Target, a carboxypeptidase-like regulatory domain-containing protein from Algoriphagus: MDKPTATPIVRGQIINKDASPIIGATVIVEGTTTGTVSDANGFFELDLSLFTKKGVTLMLHYIGKETKSVDLKIIDLPKSLGQIKLKDALLK
Starting antibody, heavy and light variable domains, each numbered sequentially along its chain: VH: QVQLVQSGAEVKKPGASVKLSCKASGFIFTNYAFSWVRQAPGQGLEWMGEIITIIGTANYAQKFQGRVTITADTSTSTAYMELSSLRSEDTAVYYCARVPIGNLNSRRSQSPDILDSWGQGTLVTVSS VL: DIQMTQSPSSLSASVGDKVTITCHASQGIYNALAWYQQKPGKAPKPLIYATSKLQSGVPSRFSGGGSGADYTLTISSLQPEDFATYYCQQRYDSPYTFGQGTKVEIK

Folding the sequences together gives this model.
């Protein structure tokens, strides 16, 4: 029986190390096609209502950056992750 | 115009491997995940696995774990499926099909979660 | 794995009839259900996603409904071109399993 409570939404802002926003970064639930992209100011919002009985891992991906994983429990949502910095990928 | 063009029919002996291709055109390849779905003669559809192109990870049905590898080459907009240790039961038409990755046009999370375009299918026949 | 069971396995109907196909999931799938149409020798064609939302270009005589573990596809007035096999697919949890199919034959 699923609980009809506050919508389990996760939010955040994806930024460079200099705090400038990262536009169009992919935020996706690992192993699924559920996801979104960051907007012009680096913000994203993802509705996880289909995952009501599971913990999920978010993958935050952008070309040239290290992909970041964030583990979430649906019971802790709604939640803001605040500002999330992506590190440059290690290249030569 | 959206197209998924699959490689040609294959005839294989038991124990061999097959690698099928699915060339995408008419859309941004990395905006979609690609599933592989097979259909044995006279049978229903069977989901095998999918690749999330933008991050390069694949998921597989447990039945095929260890025998199937699904990959993608973003530079050629091509998805691949390799199935090893073939048996006669693997005789089927193999389809590739795409599903949108999230809602890439807004930050709202709802997307059309359906295989919305399919390749023409590739017949793989496994016989001794 | 979530098992999807379609009913009936086949049916025969006349042009103009209302046809209802059901799809039962082995657990709740939270409306994450798609329907496909497949004609002989062709790849499946998407019809409905998220239980009730029509794909672009799908005639309005097709509709979907249901919740929890039980879902339906309805064709309000069967047309000759609707002769096909219909499949449901749950999109809730991997592996994204299909129902076994329902063959609709036009008398």
């Amino acid at each position: 029986m699923d609980k009809p409570t506050a919508t389990p939404i996760v939010r955040g802002q994806i930024i460079n190390k200099d705090a400038s926003p990262i536009i169009g970064a992919t935020v996706i639930v690992e192993g699924t096609t559920t996801g979104t992209v960051s907007d012009a100011n680096g913000f994203f919002e993802l509705d996880l209502s289909l995952f009501t009985k599971k913990g999920v891992t978010l993958m935050l991906h952008y070309i040239g950056k290290e992909t970041k994983s964030v583990d979430l429990k649906i019971i802790d949502l709604p939640k803001s992750l605040g500002q999330i910095k992506l590190k440059d990928a290690l290249l030569k | 115009q959206v197209q998924l063009v699959q490689s040609g029919a294959e005839v294989k002996k038991p124990g061999a491997s097959v690698k099928l291709s699915c060339k995408a055109s008419g859309f941004i390849f990395t905006n979609y995940a690609f599933s592989w779905v097979r259909q044995a003669p006279g049978q229903g559809l069977e989901w095998m696995g999918e690749i999330i192109t933008i991050i390069g990870t694949a998921n597989y049905a447990q039945k095929f774990q260890g025998r199937v590898t699904i990959t993608a080459d973003t530079s050629t907009s091509t998805a691949y499926m390799e199935l090893s240790s073939l048996r006669s039961e693997d005789t089927a038409v193999y389809y590739c099909a795409r599903v949108p990755i999230g809602n890439l046009n807004s930050r709202r999370s709802q997307s059309p979660d359906i295989l919305d375009s399919w390749g023409q299918g590739t017949l793989v026949t496994v016989s001794s | 794995d979530i098992q999807m069971t379609q009913s009936p396995s086949s049916l025969s109907a006349s042009v103009g009839d209302k046809v209802t196909i059901t799809c039962h999931a082995s657990q709740g799938i939270y409306n994450a259900l798609a329907w496909y149409q497949q004609k002989p020798g062709k790849a499946p064609k998407p019809l409905i996603y998220a239980t009730s939302k029509l794909q672009s270009g799908v005639p309005s005589r097709f509709s979907g409904g249901g919740s929890g573990a039980d879902y339906t596809l309805t064709i309000s007035s069967l047309q000759p071109e609707d002769f096909a096999t219909y499949y449901c697919q749950q999109r809730y949890d991997s592996p994204y399993t299909f129902g076994q199919g329902t063959k609709v034959e036009i008398k």

All structures and binding effects described here were computed, not measured, and would need experimental confirmation.

### Trial 1: light Y92M

The first mutation, light Y92M, fell in CDR-L3 of the starting antibody, which served as the first working design. Provided Y92M was present, the antibody's predicted hold on the target stayed about the same. Light Tyr92 made only slight contact with the target's Leu50, and Met92 did no more. Both side chains can offer nonpolar surface to a leucine, which may be why the exchange mattered so little. The mutation was not kept, and the working design was unchanged.

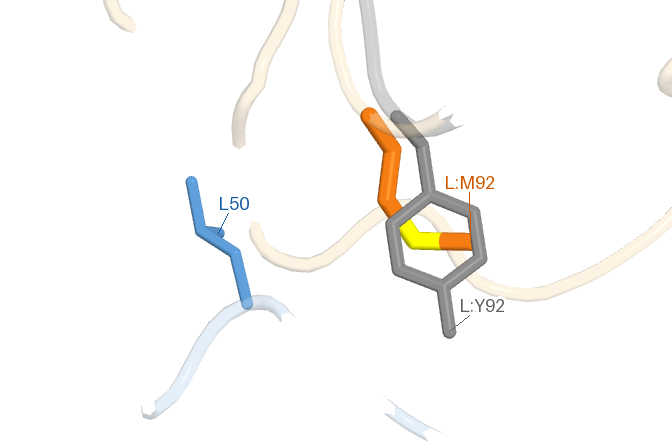
Light Y92M beside the target's Leu50, with the old side chain in gray, the new one in orange and the target residue in blue. In every panel, a dashed line is a polar contact in that particular model; the text follows the consensus of the predictions, so the two can differ.

### Trial 2: heavy R107K

Heavy R107K exchanged one positively charged residue for another in CDR-H3. In the R107K variant, modelled recognition of the target was intact, about level with the working design. Heavy Arg107 had formed a salt bridge with the target's Glu45. Lys107 paired with Asp39 instead and rested against Glu45. The retained positive charge, still matched with an acidic partner, plausibly explains the level result. Arg107 stayed in the working design.

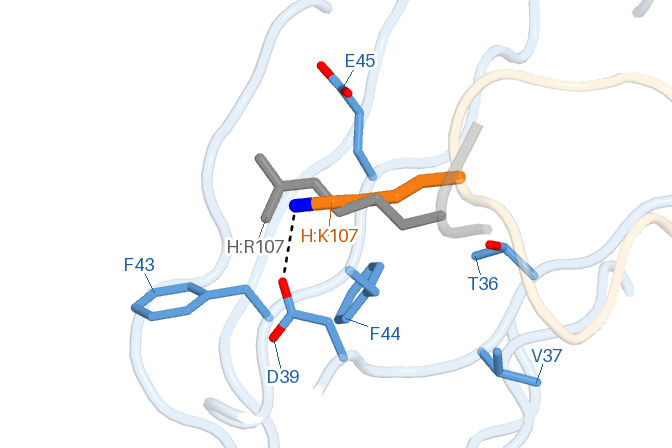
Heavy R107K, shown with target residues Thr36, Val37, Asp39, Phe43, Phe44 and Glu45.

### Trial 3: heavy G102W

Heavy G102W placed the largest natural side chain at a CDR-H3 position that had none. G102W was expected to weaken binding relative to the working design. Gly102 had paired with the target's Thr33 through a hydrogen bond between the two backbones. With Trp102, the model did not settle on a dependable arrangement, so its contacts cannot be read. The bulk of the indole ring may have been hard to fit where the chains run so close. Gly102 was retained.

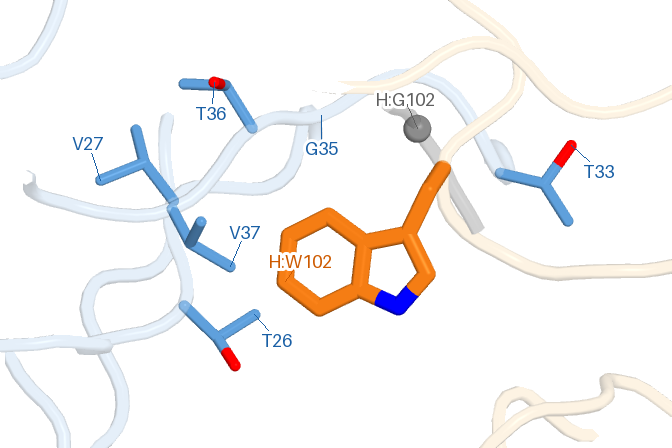
Heavy G102W, shown with target residues Thr26, Val27, Thr33, Gly35, Thr36 and Val37.

### Trial 4: heavy N103G

Heavy N103G removed a side chain from the neighbouring CDR-H3 position. Once N103G was in the sequence, predicted affinity was higher than that of the working design. The backbone hydrogen bond between heavy residue 103 and the target's Gly35 survived, and heavy Ser109 gained its own backbone hydrogen bond to Gly35. There were losses too: heavy Ile54 no longer packed against His61, heavy Asn59 no longer packed against Gly31, and the salt bridge from heavy Arg107 to Glu45 disappeared. The smaller glycine may have let the loop sit better along the target strand, though the contacts alone do not settle the matter. N103G was carried forward into the working design.

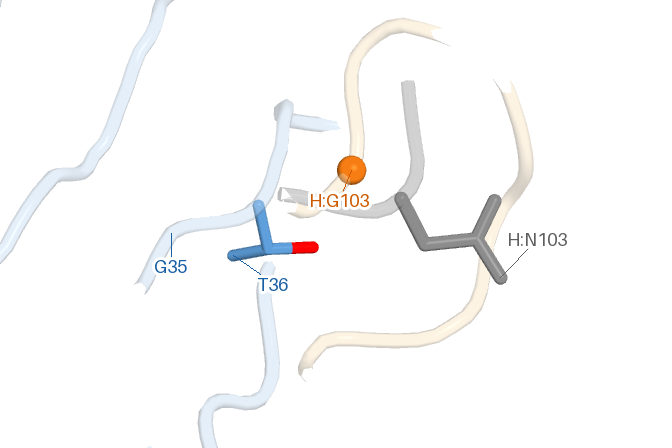
Heavy N103G, shown with target residues Gly35 and Thr36.

### Trial 5: heavy I54L/light Y96N

This trial paired heavy I54L, in CDR-H2, with light Y96N, in CDR-L3. Provided both mutations were present, the antibody's predicted hold on the target loosened greatly. In the working design, the backbone of heavy Ile54 hydrogen-bonded to the target's His61, while light Tyr96 lightly touched Gly31 and Thr32. The double variant gave no dependable model for either residue. Asparagine is smaller than tyrosine and lacks its aromatic ring, while leucine carries its branch at a different point from isoleucine. Either change could have contributed, and the trial does not separate them. Neither was kept.

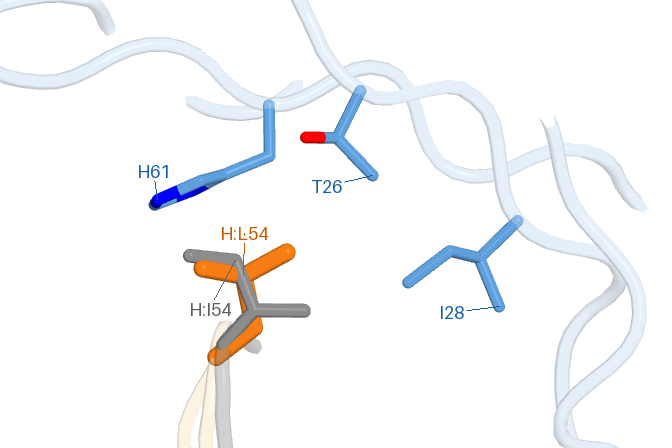
Heavy I54L, shown with target residues Thr26, Ile28 and His61.

### Trial 6: light Y92Q

Light Y92Q returned to the CDR-L3 position of the first trial, this time with a polar side chain. In the Y92Q variant, modelled recognition of the target was intact, with no clear gain or loss. Tyr92 had only grazed Leu50 and Thr52. The Gln92 side chain formed a hydrogen bond to the backbone of Leu50, and heavy Ile54 again packed against His61. These additions look favourable, yet the prediction barely moved, and the contacts do not say why. Tyr92 remained in the working design.

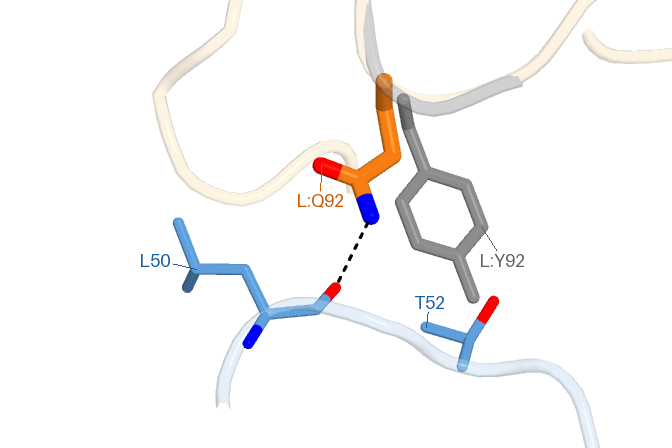
Light Y92Q, shown with target residues Leu50 and Thr52.

### Trial 7: heavy I101V

Heavy I101V trimmed a nonpolar side chain in CDR-H3. I101V was expected to leave binding about as it was. Ile101 made light contact with the target's Ile28 and Thr33, and Val101 packed more steadily against the same two residues. Valine is slightly smaller but equally nonpolar, which fits a near-neutral exchange. Ile101 stayed in place.

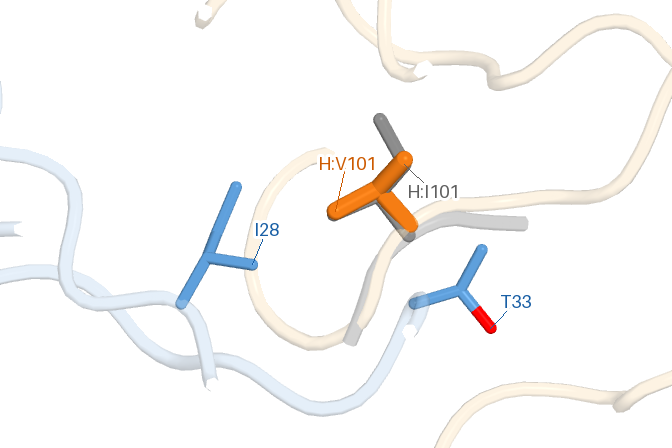
Heavy I101V, shown with target residues Ile28 and Thr33.

### Trial 8: light Y30K/light Y92Q

Here light Y30K, in CDR-L1, was combined with light Y92Q, in CDR-L3. Once the pair was in the sequence, predicted affinity was higher than that of the working design. Tyr30 had packed against the target's Thr52. The Lys30 side chain kept that contact, added packing on Leu50 and hydrogen-bonded to the backbone of Ser49. Gln92 again hydrogen-bonded to the backbone of Leu50, and heavy Ile54 packed on His61. Since Y92Q alone had been level on this same background, the gain points to Y30K or to the two acting together. A long, polar lysine may suit this exposed loop. Both mutations were carried forward.

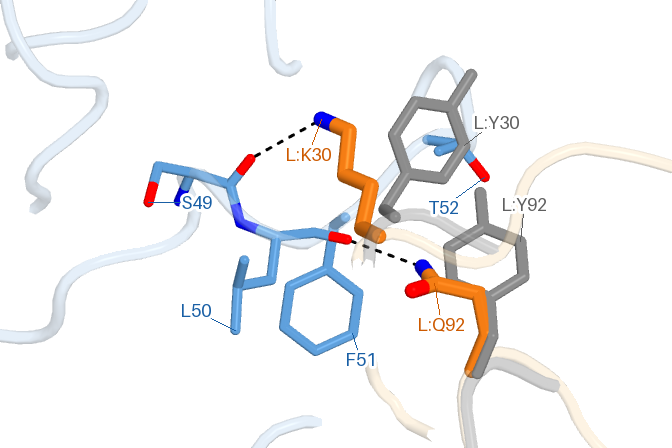
Light Y30K and Y92Q, shown with target residues Ser49, Leu50, Phe51 and Thr52.

### Trial 9: heavy G102A/heavy R107K/light D93P/light Y96V

Four mutations were made together: G102A and R107K in CDR-H3, and D93P and Y96V in CDR-L3. Provided all four were present, the antibody's predicted hold on the target loosened. Heavy Ala102 kept the backbone hydrogen bond to Thr33, and heavy residue 107 had no steady target contact before or after. Light Asp93 had lightly touched Thr52 and Lys53; Pro93 touched only Thr52. The Tyr96 side chain had hydrogen-bonded to the backbone of Gly31, which valine's nonpolar side chain cannot do. Light Lys30 also lost its packing on Thr52, and light Gln92 its hydrogen bond to Leu50. The lost polar contacts offer a reasonable explanation, but no single mutation can be blamed. None was kept.

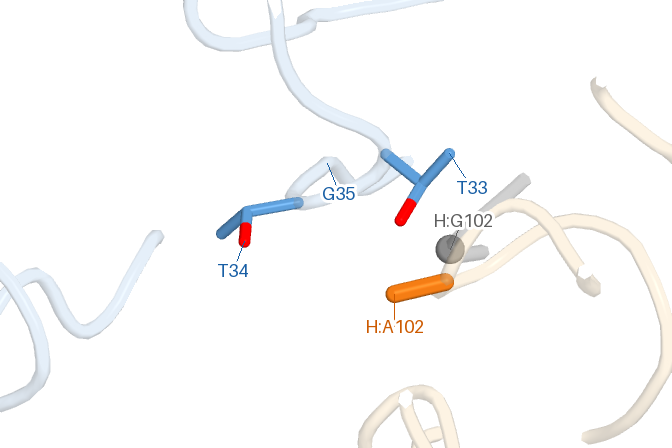
Heavy G102A, shown with target residues Thr33, Thr34 and Gly35.

### Trial 10: heavy I55T/light Q92L

This trial joined heavy I55T, in CDR-H2, with light Q92L, in CDR-L3. In the double variant, modelled recognition of the target was poorer than in the working design. Heavy Ile55 had packed on Ile28, Met59 and His61, whereas Thr55 only brushed Ile28 and Met59. Light Leu92 packed on Leu50 but gave up glutamine's hydrogen bond to its backbone. Hydrogen bonds from heavy Ile54 to His61 and from light Tyr96 to Gly31 also vanished, despite new packing by heavy Ile52 and Ile101. Threonine's smaller nonpolar surface may have been part of the cost, although the two mutations were not separated. The working design stood.

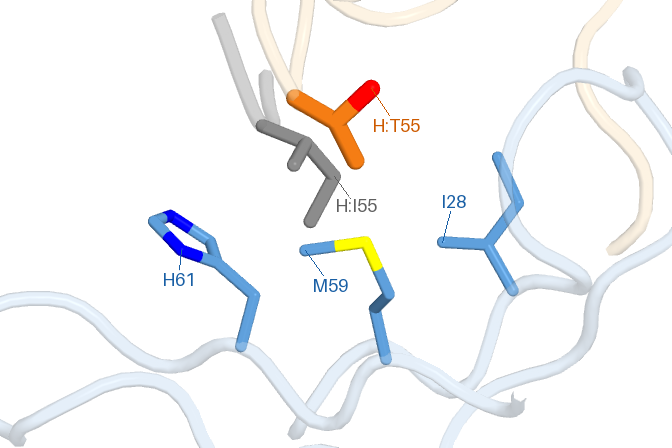
Heavy I55T, shown with target residues Ile28, Met59 and His61.

### Trial 11: heavy I54L/heavy I101N

Heavy I54L appeared again, now with heavy I101N in CDR-H3. The pair was expected to weaken binding greatly. Ile54 had packed on the target's Thr26 and His61 and hydrogen-bonded to His61 through its backbone, while Ile101 had lightly touched Ile28 and Thr33. The double variant produced no dependable model for either position. Asparagine is a poor match for nonpolar Ile28, which may have contributed, but I54L was present as well and the two effects cannot be divided. Neither mutation was kept.

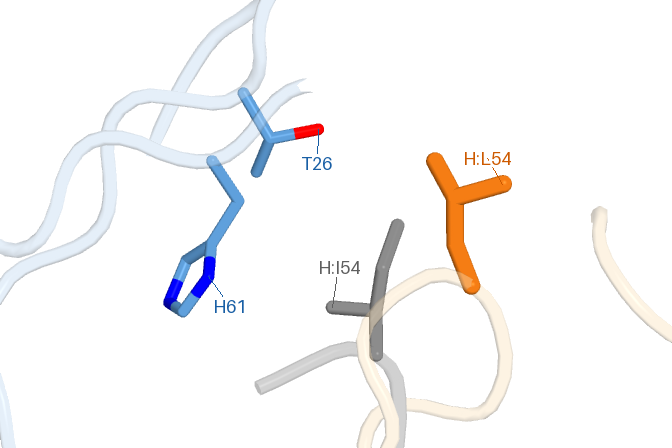
Heavy I54L, shown with target residues Thr26 and His61.

### Trial 12: heavy L104R/light Y96R

Two arginines were introduced together, heavy L104R in CDR-H3 and light Y96R in CDR-L3. Once both were in the sequence, predicted affinity was much lower. Heavy Leu104 had made slight contact with the target's Thr26 and Val37, and the light Tyr96 side chain had hydrogen-bonded to the backbone of Gly31. Neither arginine could be placed dependably in the model. A charged side chain is poorly suited to nonpolar Val37, a possible reason for part of the loss, but the trial does not show which arginine did more harm. The working design was unchanged.

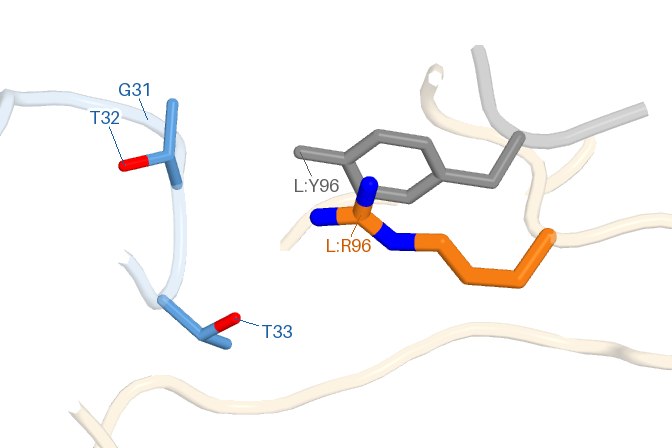
Light Y96R, shown with target residues Gly31, Thr32 and Thr33.

### Trial 13: light A32V

Light A32V enlarged a small nonpolar side chain in CDR-L1. Provided A32V was present, the antibody's predicted hold on the target tightened greatly. Ala32 had no steady contact with the target, and Val32 reached Leu50 only lightly. Added nonpolar surface facing a leucine is favourable in kind, but so slight a contact does not account for so large a predicted gain. A32V was carried forward.

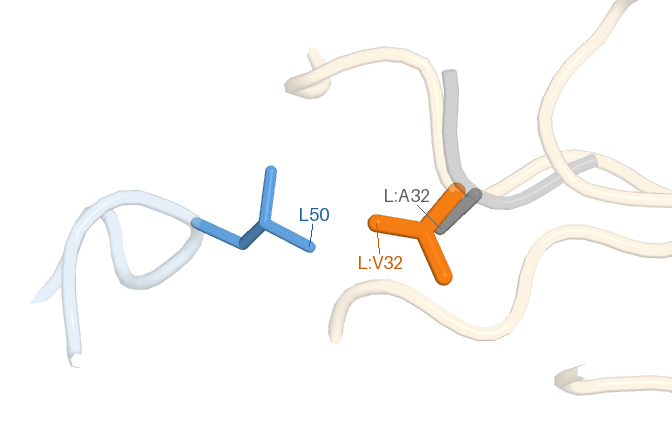
Light A32V, shown with target residue Leu50.

### Trial 14: heavy I52V/heavy T57K/heavy N105A/light T51A

Four mutations were made at once: I52V and T57K in CDR-H2, N105A in CDR-H3 and T51A in CDR-L2. In the combined variant, modelled recognition of the target was better than in the working design. Heavy Thr57 had made no steady target contact, but Lys57 formed a salt bridge with Glu30, a natural pairing of opposite charges. Heavy Val52 kept isoleucine's light touch on Ile28 and Thr32, and the two alanines, like the residues they replaced, made no steady contact. Elsewhere on the heavy chain, Val99 packed on Thr33, Ser109 paired with Gly35 through the backbone, and Gln110 hydrogen-bonded to Thr34. The salt bridge is a plausible contributor, but its share was not isolated. All four mutations were carried forward.

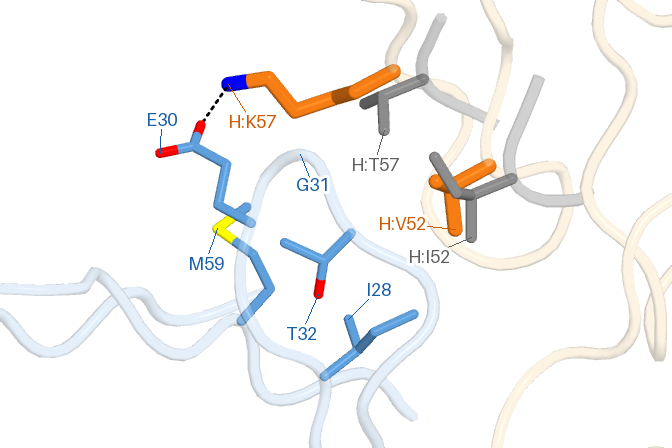
Heavy I52V and T57K, shown with target residues Ile28, Glu30, Gly31, Thr32 and Met59.

### Trial 15: heavy N59E

Heavy N59E put a negative charge in CDR-H2. N59E was expected to leave binding about as it was. Asn59 had lightly touched the target's Gly31, and Glu59 packed against it more steadily. Glycine has no side chain to pair with the new charge, which may be why the closer contact brought no clear benefit. Asn59 was retained.

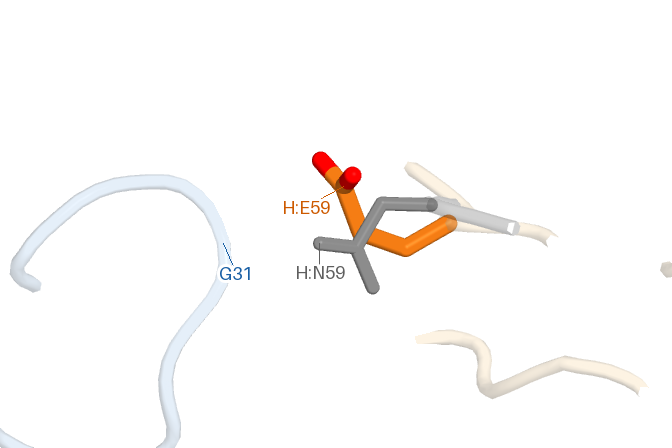
Heavy N59E, shown with target residue Gly31.

### Trial 16: heavy G102Q

Heavy G102Q tested a polar side chain at the CDR-H3 glycine. Once G102Q was in the sequence, predicted affinity was about unchanged. The backbone hydrogen bond to Thr33 persisted, and Gln102 added packing on Thr34 and Gly35. In exchange, heavy Gly103 and Ser109 lost their backbone hydrogen bonds to Gly35, and heavy Gln110 lost its hydrogen bond to Thr34. The gains and losses may simply have offset one another. Gly102 stayed in the working design.

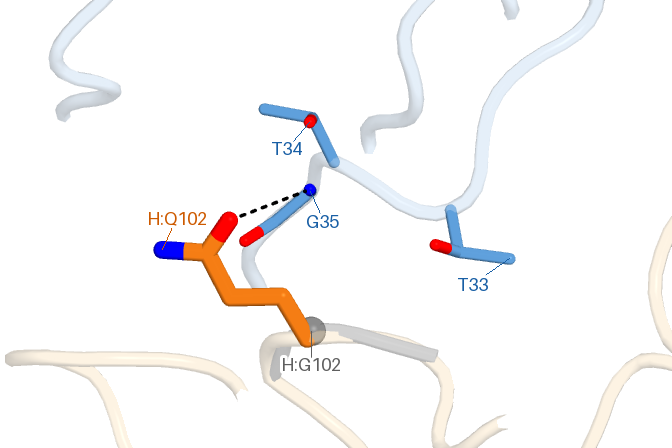
Heavy G102Q, shown with target residues Thr33, Thr34 and Gly35.

### Trial 17: light Q92F

Light Q92F placed an aromatic ring in CDR-L3. Provided Q92F was present, the antibody's predicted hold on the target stayed about the same. The Gln92 side chain had hydrogen-bonded to the backbone of Leu50; Phe92 lightly touched Leu50 and Thr52 instead. Light Lys30 lost its packing on Thr52, and heavy Ile54 its backbone hydrogen bond to His61. Nonpolar contact may have made up for the lost polar ones. Gln92 was retained.

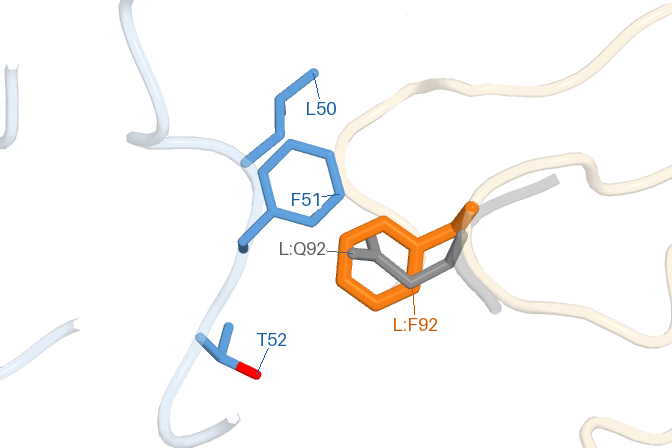
Light Q92F, shown with target residues Leu50, Phe51 and Thr52.

### Final design

The best design overall was the working design as it stood after trial 14. It carried heavy I52V/T57K/N103G/N105A and light Y30K/A32V/T51A/Y92Q, and its predicted binding was far better than that of the starting antibody.

Final antibody, heavy and light variable domains: VH: QVQLVQSGAEVKKPGASVKLSCKASGFIFTNYAFSWVRQAPGQGLEWMGEIVTIIGKANYAQKFQGRVTITADTSTSTAYMELSSLRSEDTAVYYCARVPIGGLASRRSQSPDILDSWGQGTLVTVSS VL: DIQMTQSPSSLSASVGDKVTITCHASQGIKNVLAWYQQKPGKAPKPLIYAASKLQSGVPSRFSGGGSGADYTLTISSLQPEDFATYYCQQRQDSPYTFGQGTKVEIK

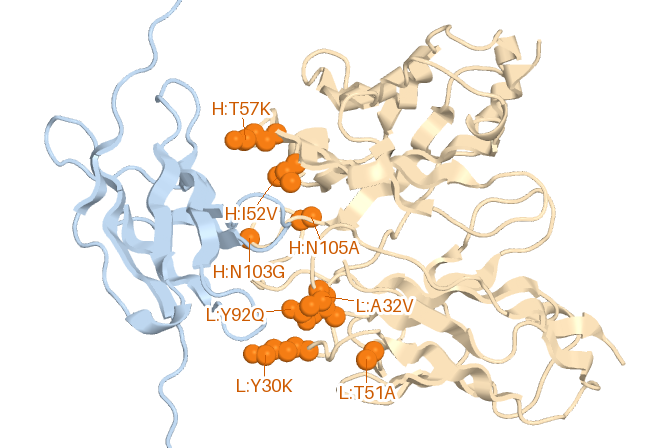
The whole final complex, with the target in pale blue, the binder in pale orange and the side chains that differ from the start as orange spheres.

### What this target wants from a binder

The predictions favored a heavy chain that supplied nonpolar side chains from CDR-H2 and backbone pairing from CDR-H3. Heavy Ile54 and Ile55 packed around the target's Thr26, Met59 and His61. Both are best left as isoleucine: leucine at 54 appeared in two badly weakened variants and threonine at 55 in one weakened variant, though always with a second mutation. Heavy position 101 accepted isoleucine or valine beside Ile28, while asparagine appeared only in a failed pair. Arginine at heavy 104, near Val37, is also best avoided, with the same reservation.

Along the target's Thr33 to Gly35 stretch, heavy residues 102, 103 and 109 paired through their backbones. Glycine at 103 was favored on its own evidence. At 102, glycine served well and glutamine was tolerated, but tryptophan was predicted to weaken binding. Lysine at heavy 57 offered a charge partner for Glu30, a sensible choice whose separate value remains untested.

On the light chain, the region from Ser49 to Lys53 favored polar reach combined with modest nonpolar contact. Lysine at 30 suited it, probably with some help from glutamine at 92, and valine at 32 brought a large predicted gain that its contacts do not explain. Position 92 was forgiving: tyrosine, methionine, glutamine and phenylalanine all performed about equally when exchanged singly. Tyrosine at 96, whose side chain hydrogen-bonded to the backbone of Gly31, is worth keeping, since asparagine, valine and arginine there all appeared in weakened combinations, though none was tested alone.